A binder for this site on a bacterial DUF1330 domain-containing protein had to cover a small nonpolar patch while accommodating the charged side chains and exposed loop backbone around it. All structures and effects on binding described here were computed, so they are presumably reasonable guesses rather than measurements.

Target sequence: MSVYCIGRLTIRDPSWLEEYGPPTQDLVEKHGGRYLVRGGAMEQREGEGPLPDSMVMLEFPTKEQAIAWHEDPDYAPLRALRDSGSSLDFVLVEGTD

Starting minibinder, 63 residues: MSKKLRKKVEEAFANDDPDKILEAYRAMQYAPDMTPDEQYNEMMKYLKAWKKRKKREAKEKNQ

Computed backbone of the complex, before any changes:
Amino acid sequence: MSVYCIGRLTIRDPSWLEEYGPPTQDLVEKHGGRYLVRGGAMEQREGEGPLPDSMVMLEFPTKEQAIAWHEDPDYAPLRALRDSGSSLDFVLVEGTD
Amino acid sequence: MSKKLRKKVEEAFANDDPDKILEAYRAMQYAPDMTPDEQYNEMMKYLKAWKKRKKREAKEKNQ
Repeated sequence: MSVYCIGRLTIRDPSWLEEYGPPTQDLVEKHGGRYLVRGGAMEQREGEGPLPDSMVMLEFPTKEQAIAWHEDPDYAPLRALRDSGSSLDFVLVEGTD
Repeated sequence: MSKKLRKKVEEAFANDDPDKILEAYRAMQYAPDMTPDEQYNEMMKYLKAWKKRKKREAKEKNQ
């Protein structure tokens, strides 16, 4: 059962992106995940709330792999770097397959 | 990327204007001639070059 990580990102300062991006992608891949969405144009079709600055979506083969990635000690400094210039609402959700 | 958007991005980084750099990041995400991966990678190139220049300039000021 695939697990999806869905993030809504608000960016105050994009300067962290260059240092954050490549090693975070490496860690996601280390744990068997992949990016399905990383930025891109958004269109609000329904709803009233403001759009985030970016959306992120990851896919992992299992919940255990997604959690292992998120709790990887190597990710902790990268998470702190991201938080230095942004705010993220991030949830894990089980797919329907 | 459009000529207009490219000029906007280049000016934001040349002037070291953090508000304009953020505005350029947001605008690039809607560039219709680029895929999301192309938009991401292009912004990464600008950020990398900008940081390298800022590091060089800080070095020159400390001499």

The binder initially engaged through two helices. On helix 2, Leu22 and Tyr25 covered the target's Ile11 and Pro14, Arg26 paired with target Asp53, and Gln29 and Tyr30 met the loop around target Ala41. On helix 3, Met44 and Leu47 lay against target Leu17, while Lys51 paired with target Glu19. Each trial edited the binder that was best at the time, called the baseline.

## Trial 1: P36H/M44F

P36H/M44F was modeled first, and it appeared to impair binding severely. Binder Pro36 had rested on target Gly40, whereas histidine lay against target Arg38 and hydrogen-bonded to its backbone. Phe44 kept the methionine's partners, but binder Leu22 lost target Arg12 and Pro14, suggesting that the bulkier pair disturbed the seating of helix 2.

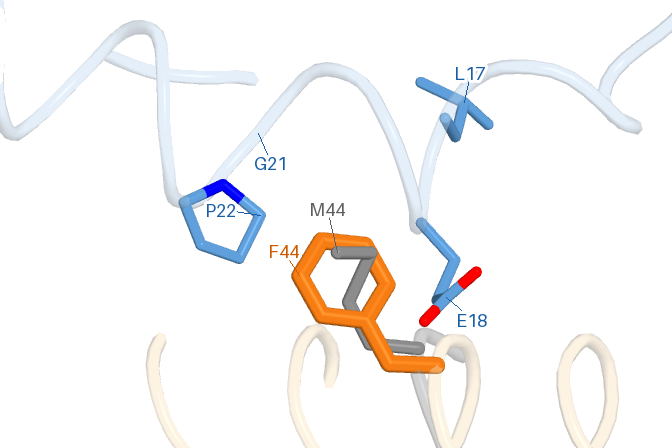
M44F, with the old side chain in gray, the new one in orange, and target Leu17, Glu18, Gly21 and Pro22 in blue. In every panel, a dashed line is a polar contact in that particular model; a bond that most other predictions lack is treated as absent in the text.

## Trial 2: Y30W/K48S

Y30W/K48S, within the binding region, was predicted to strongly disfavor binding. The tryptophan still covered target Ala41 and Met42, and the serine still touched target Glu18, but binder Tyr25 and Gln29 both lost hydrogen bonds to target Ser54. The larger ring may have shifted helix 2, and removing a positive charge beside a glutamate may also have hurt.

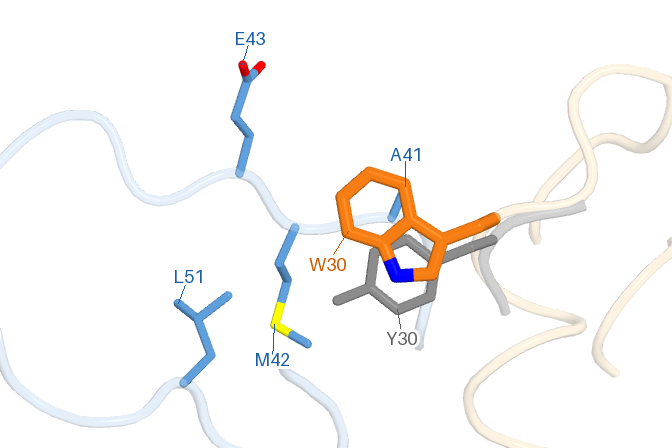
Y30W beside target Ala41, Met42, Glu43 and Leu51.

## Trial 3: P36Y/M44L

Benchmarked against the baseline, P36Y/M44L ranked far lower for predicted binding. The proline had sat on target Gly40, and the methionine had spanned target Leu17, Glu18 and Pro22. The variant could not be placed reliably, so crowding by tyrosine or a poor fit of branched leucine remained conjecture.

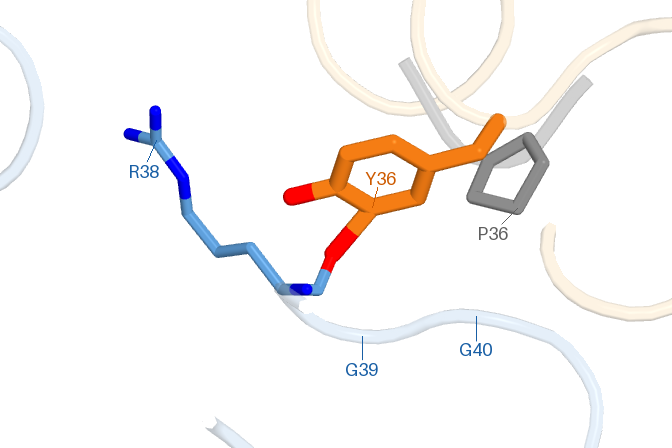
P36Y near target Arg38, Gly39 and Gly40.

## Trial 4: F13I/P18V/Y25F

The predicted affinity of F13I/P18V/Y25F came out ahead, and this variant became the baseline. Binder Val18 reached target Asp13, where proline had made no lasting contact, while position 13 in helix 1 stayed off the interface. Phe25 kept target Pro14 but gave up the tyrosine's contacts with target Ile11 and Leu17 and its hydrogen bond to target Ser54. The valine contact may have helped, but the contacts as a whole did not explain the gain.

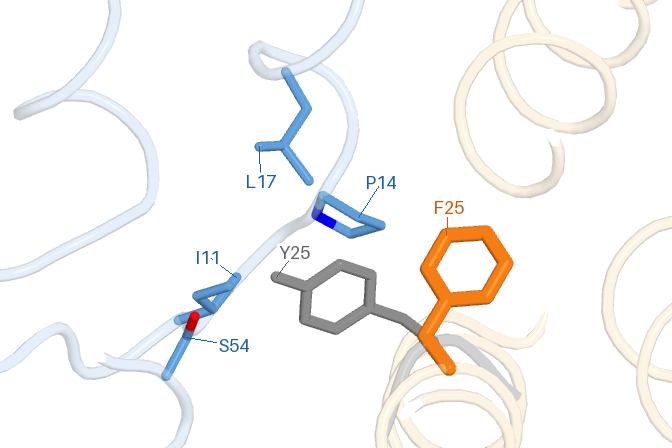
Y25F among target Ile11, Pro14, Leu17 and Ser54.

## Trial 5: L22S/Y30F/K48Y

When modeled, L22S/Y30F/K48Y appeared to weaken binding greatly, and no dependable complex emerged. The leucine had covered target Ile11, Arg12 and Pro14, a job for which small, polar serine seemed ill suited. The binder also lost a hydroxyl from the ring on target Ala41 and Met42, and a charge beside target Glu18, so the cause stayed open.

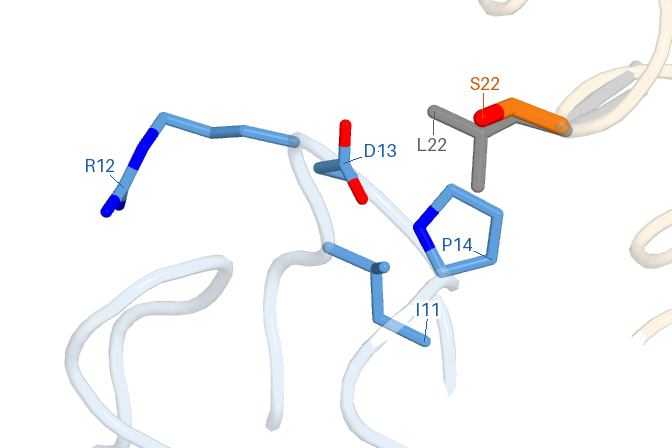
L22S, with the variant laid onto the baseline's pose, beside target Ile11, Arg12, Asp13 and Pro14.

## Trial 6: V18N/Q29S/L47I

At the interface, V18N/Q29S/L47I heavily disfavored binding in the prediction. Binder Gln29 had touched target Gly40 and hydrogen-bonded with the backbone of target Ala41 and Asp53; the shorter serine only grazed target Gly39 and Ala41. That loss plausibly outweighed the binder's new contacts, as Asn18 bonded to the backbone of target Arg12 and Ile47 added target Ser15 and Glu18.

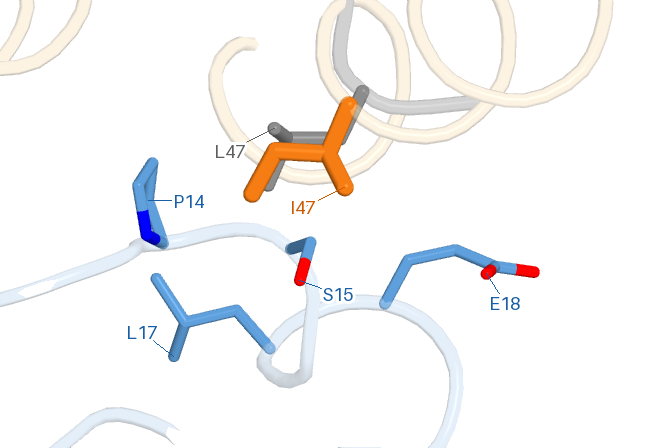
L47I against target Pro14, Ser15, Leu17 and Glu18.

## Trial 7: L22M/M44V

Compared with the baseline, L22M/M44V ranked lower for computed binding. Binder Met22 held target Ile11 and Pro14 but lost Arg12, and binder Val44 kept target Glu18 but lost Leu17. Thinner coverage of the nonpolar patch was a likely cost, apparently not repaid by new hydrogen bonds from binder Tyr40 and Lys51 to the target backbone.

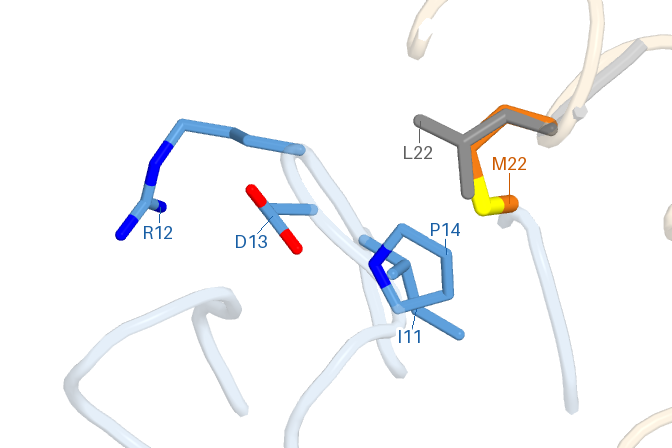
L22M beside target Ile11, Arg12, Asp13 and Pro14.

## Trial 8: K8F/F25Y

The expected affinity of K8F/F25Y came out about even with the baseline, which was retained. Binder position 8 had no stable contact before or after. Restoring Tyr25 exchanged target Pro14 for Ile11, Leu17 and a hydrogen bond to Ser54. Either ring therefore seemed acceptable, perhaps because the hydroxyl's bond only repaid the cost of taking it out of water.

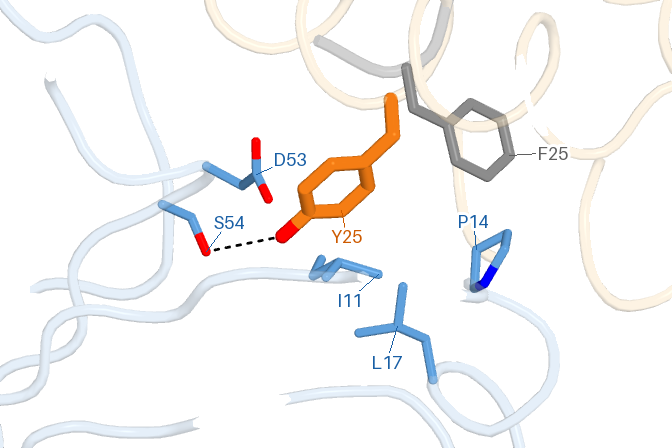
F25Y among target Ile11, Pro14, Leu17, Asp53 and Ser54.

## Trial 9: L22M/Y30F

Here L22M/Y30F was modeled, and it appeared to impair binding. Methionine again lost target Arg12, this time adding target Asp53. Phenylalanine kept target Ala41 and Met42, yet binder Gln29 traded its backbone hydrogen bond with target Ala41 for a bond to target Gly39, and binder Pro36 left target Gly40. The fit along this loop may have suffered from either edit.

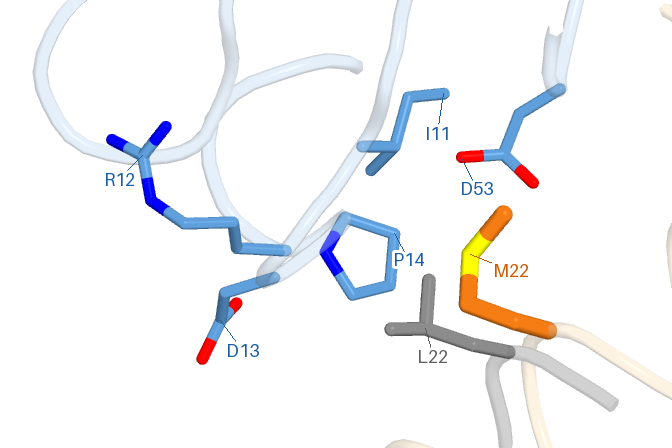
L22M with target Ile11, Arg12, Asp13, Pro14 and Asp53.

## Trial 10: F25N/Y40F

F25N/Y40F, on the binding face, was computed to disfavor binding sharply. The original rings had rested on target Pro14 and Arg38, respectively, and the variant's position was too uncertain to assign new contacts. Putting polar asparagine on the nonpolar patch was a plausible cause, although the missing tyrosine hydroxyl could also have mattered.

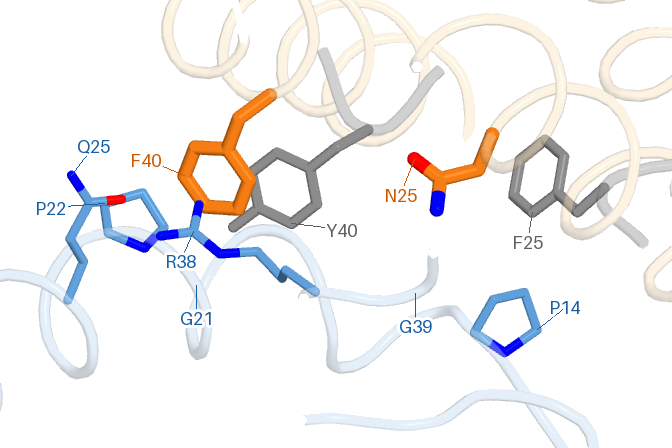
F25N/Y40F with target residues including Pro14, Pro22, Gln25 and Arg38.

## Trial 11: R26P/D37N

R26P/D37N ranked far below the baseline for predicted binding, with no credible bound arrangement. The edits removed the binder's half of two salt bridges, Arg26 to target Asp53 and Asp37 to target Arg38. Proline, which lacks a backbone amide hydrogen, may also have distorted helix 2.

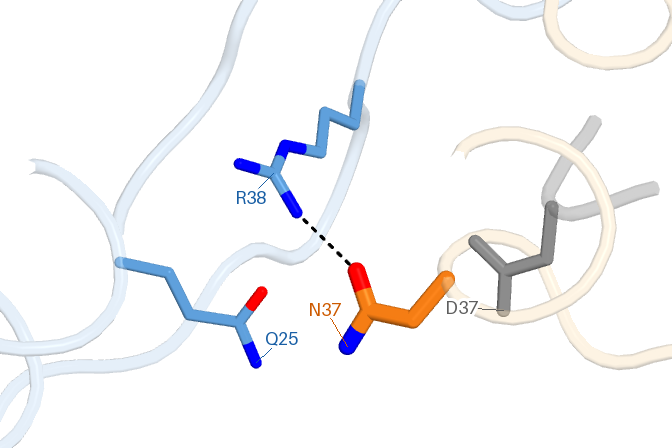
D37N near target Gln25 and Arg38.

## Trial 12: I21L/W50R

Set against the baseline, the modeled affinity of I21L/W50R came out ahead, and both edits were carried forward. Leucine settled onto target Pro14, which isoleucine had only brushed, and arginine hydrogen-bonded to target Ser15, where tryptophan had simply rested. Binder Arg26 also gained a bond to the backbone of target Ile11, and binder Tyr40 reached target Leu17. Each new side chain seemed to suit its partner's polarity, though neither was tested alone.

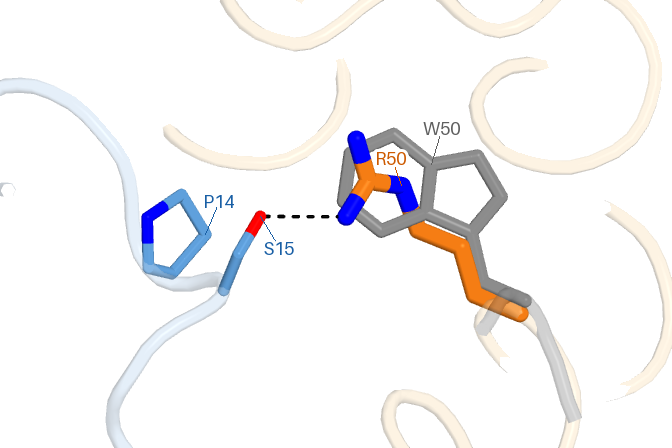
W50R beside target Pro14 and Ser15.

## Trial 13: M43I/Y46M

In the model, M43I/Y46M appeared to enhance binding, and it became the baseline. Neither helix 3 position had made persistent target contact, and afterward only Ile43 skimmed target Leu17. Binder Phe25 gained target Ile11 and binder Gln29 regained its bond to target Ser54, while the salt bridge from binder Asp37 to target Arg38 was among the losses. The benefit may have been indirect, through the packing of the binder's helices.

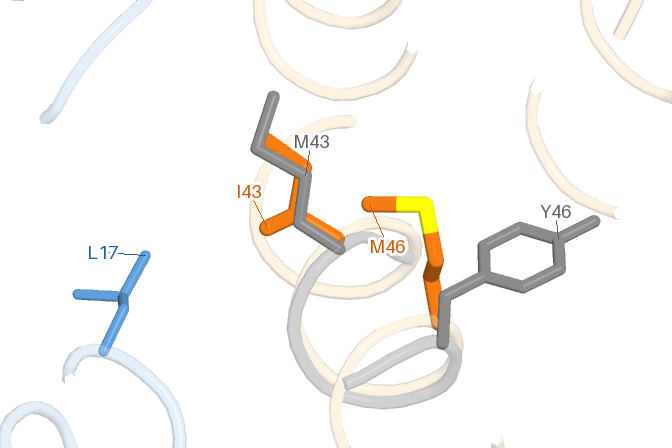
M43I/Y46M with target Leu17.

## Trial 14: Y30F/M44F/R50M

Within the binding region, Y30F/M44F/R50M was predicted to disfavor binding greatly, leaving no trustworthy complex to inspect. Binder Tyr30 had covered target Ala41 and Met42, binder Met44 had spanned target Leu17, Glu18 and Pro22, and binder Arg50 had lightly touched target Ser15. As in trial 1, a rigid ring may have fitted the target helix less well than flexible methionine, but the other edits clouded that inference.

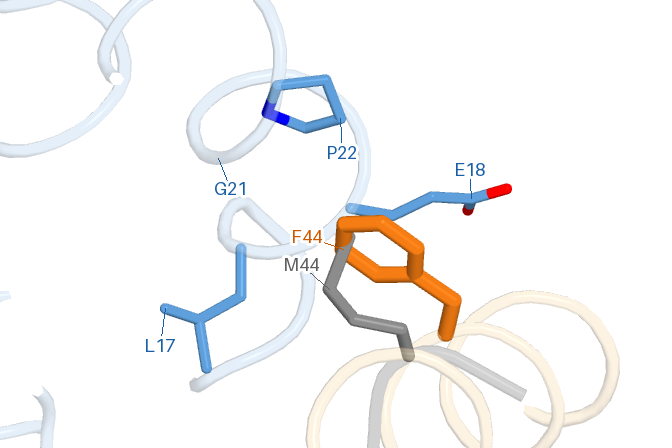
M44F against target Leu17, Glu18, Gly21 and Pro22.

## Trial 15: L22D/K51N

Benchmarked against the baseline, L22D/K51N ranked much lower for computed binding and could not be positioned with confidence. Aspartate brought a charge to where leucine had covered target Ile11 and Pro14, and neutral asparagine could not replace the lysine's salt bridges to target Glu18 and Glu19. Either change could have been costly.

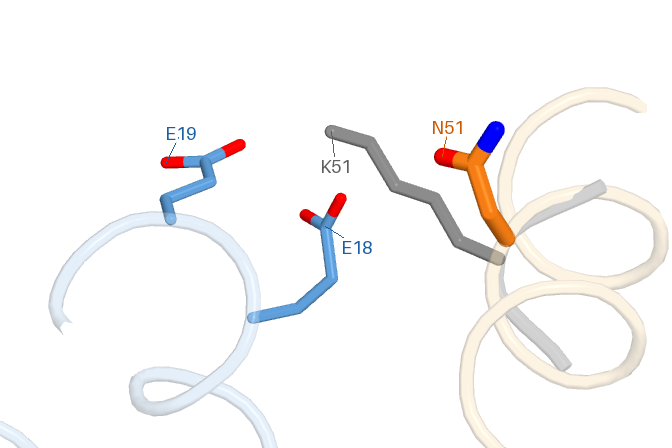
K51N, with the variant superimposed on the baseline's pose, near target Glu18 and Glu19.

## Trial 16: L22A/D37Q/L47M

The predicted affinity of L22A/D37Q/L47M came out far behind the baseline, and its contacts could not be established. Alanine was probably too short to cover target Ile11, Arg12 and Pro14. Binder Asp37 had by then only grazed target Arg38, but binder Leu47 had lain on target Leu17 and Glu18, so its replacement may have contributed too.

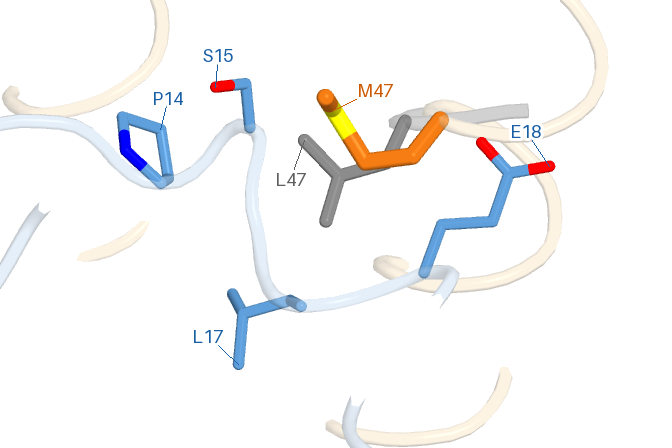
L47M beside target Pro14, Ser15, Leu17 and Glu18.

## Trial 17: L21M/M44D

Modeling L21M/M44D suggested severely impaired binding, without a reliable placement on the target. Binder Leu21 had rested on target Pro14, and binder Met44 on target Leu17, Glu18 and Pro22. Aspartate would be expected to cover that nonpolar surface poorly and to repel the glutamate, making it the likelier cause.

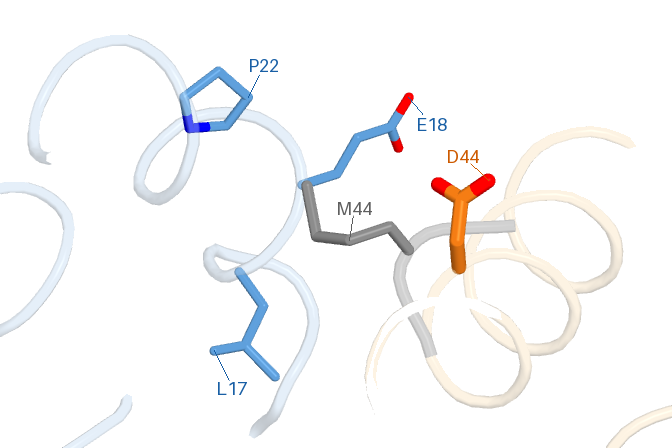
M44D near target Leu17, Glu18 and Pro22.

## Trial 18: R50K/K51L

R50K/K51L, on helix 3, strongly disfavored binding in the prediction, and no well-defined complex resulted. The first edit conserved a charge that had only brushed target Ser15. The second removed the partner of target Glu18 and Glu19, which offered the more natural explanation and agreed with trial 15.

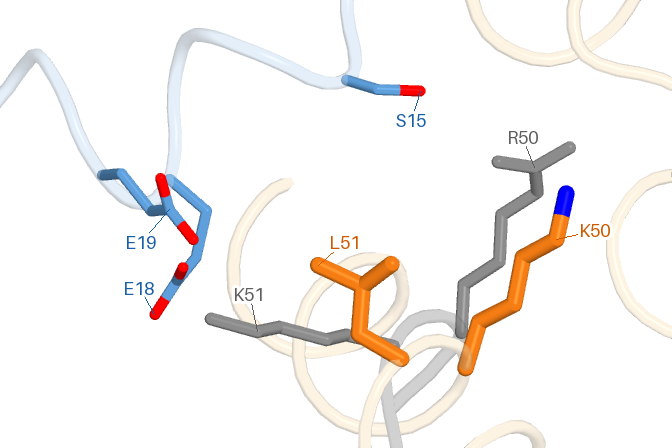
R50K/K51L, with the variant laid onto the baseline's pose, beside target Ser15, Glu18 and Glu19.

## The resulting design

The best design came from trial 13 and carried F13I/P18V/I21L/Y25F/M43I/Y46M/W50R. It ranked far above the start for predicted binding, with a confidently modeled interface.

Final sequence: MSKKLRKKVEEAIANDDVDKLLEAFRAMQYAPDMTPDEQYNEIMKMLKARKKRKKREAKEKNQ

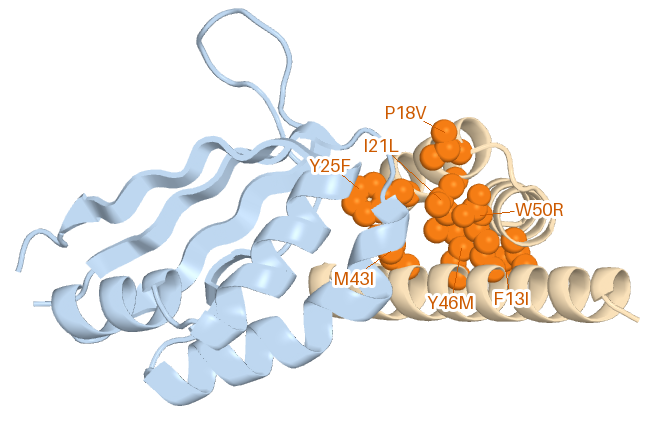
The whole final complex, with the target in pale blue, the binder in pale orange and side chains that differ from the start as orange spheres.

The predictions favored nonpolar coverage of target Ile11 and Pro14 by binder Leu21, Leu22 and an aromatic ring at position 25, with binder Val18 alongside on target Asp13. On helix 3, they favored Tyr40, flexible Met44 and Leu47 over target Leu17. Around this core, the preferred designs kept positive charges at binder Arg26, facing target Asp53, and at binder Lys48 and Lys51, facing the target's Glu18 and Glu19 pair. Along the target loop from Gly40 to Met42, they kept the binder's long, hydrogen-bonding Gln29, aromatic Tyr30 and compact Pro36.

Because edits always came in groups, these preferences remained inferences. Predicted gains came mostly from positions at the margins of the interface or away from it. The predictions argued against small or polar replacements on the nonpolar patch, bulky rings at binder positions 36 and 44, and removing the charges that faced the target's acidic residues. Every variant that replaced binder Leu22, Tyr30, Met44 or Lys51 fell behind in predicted binding.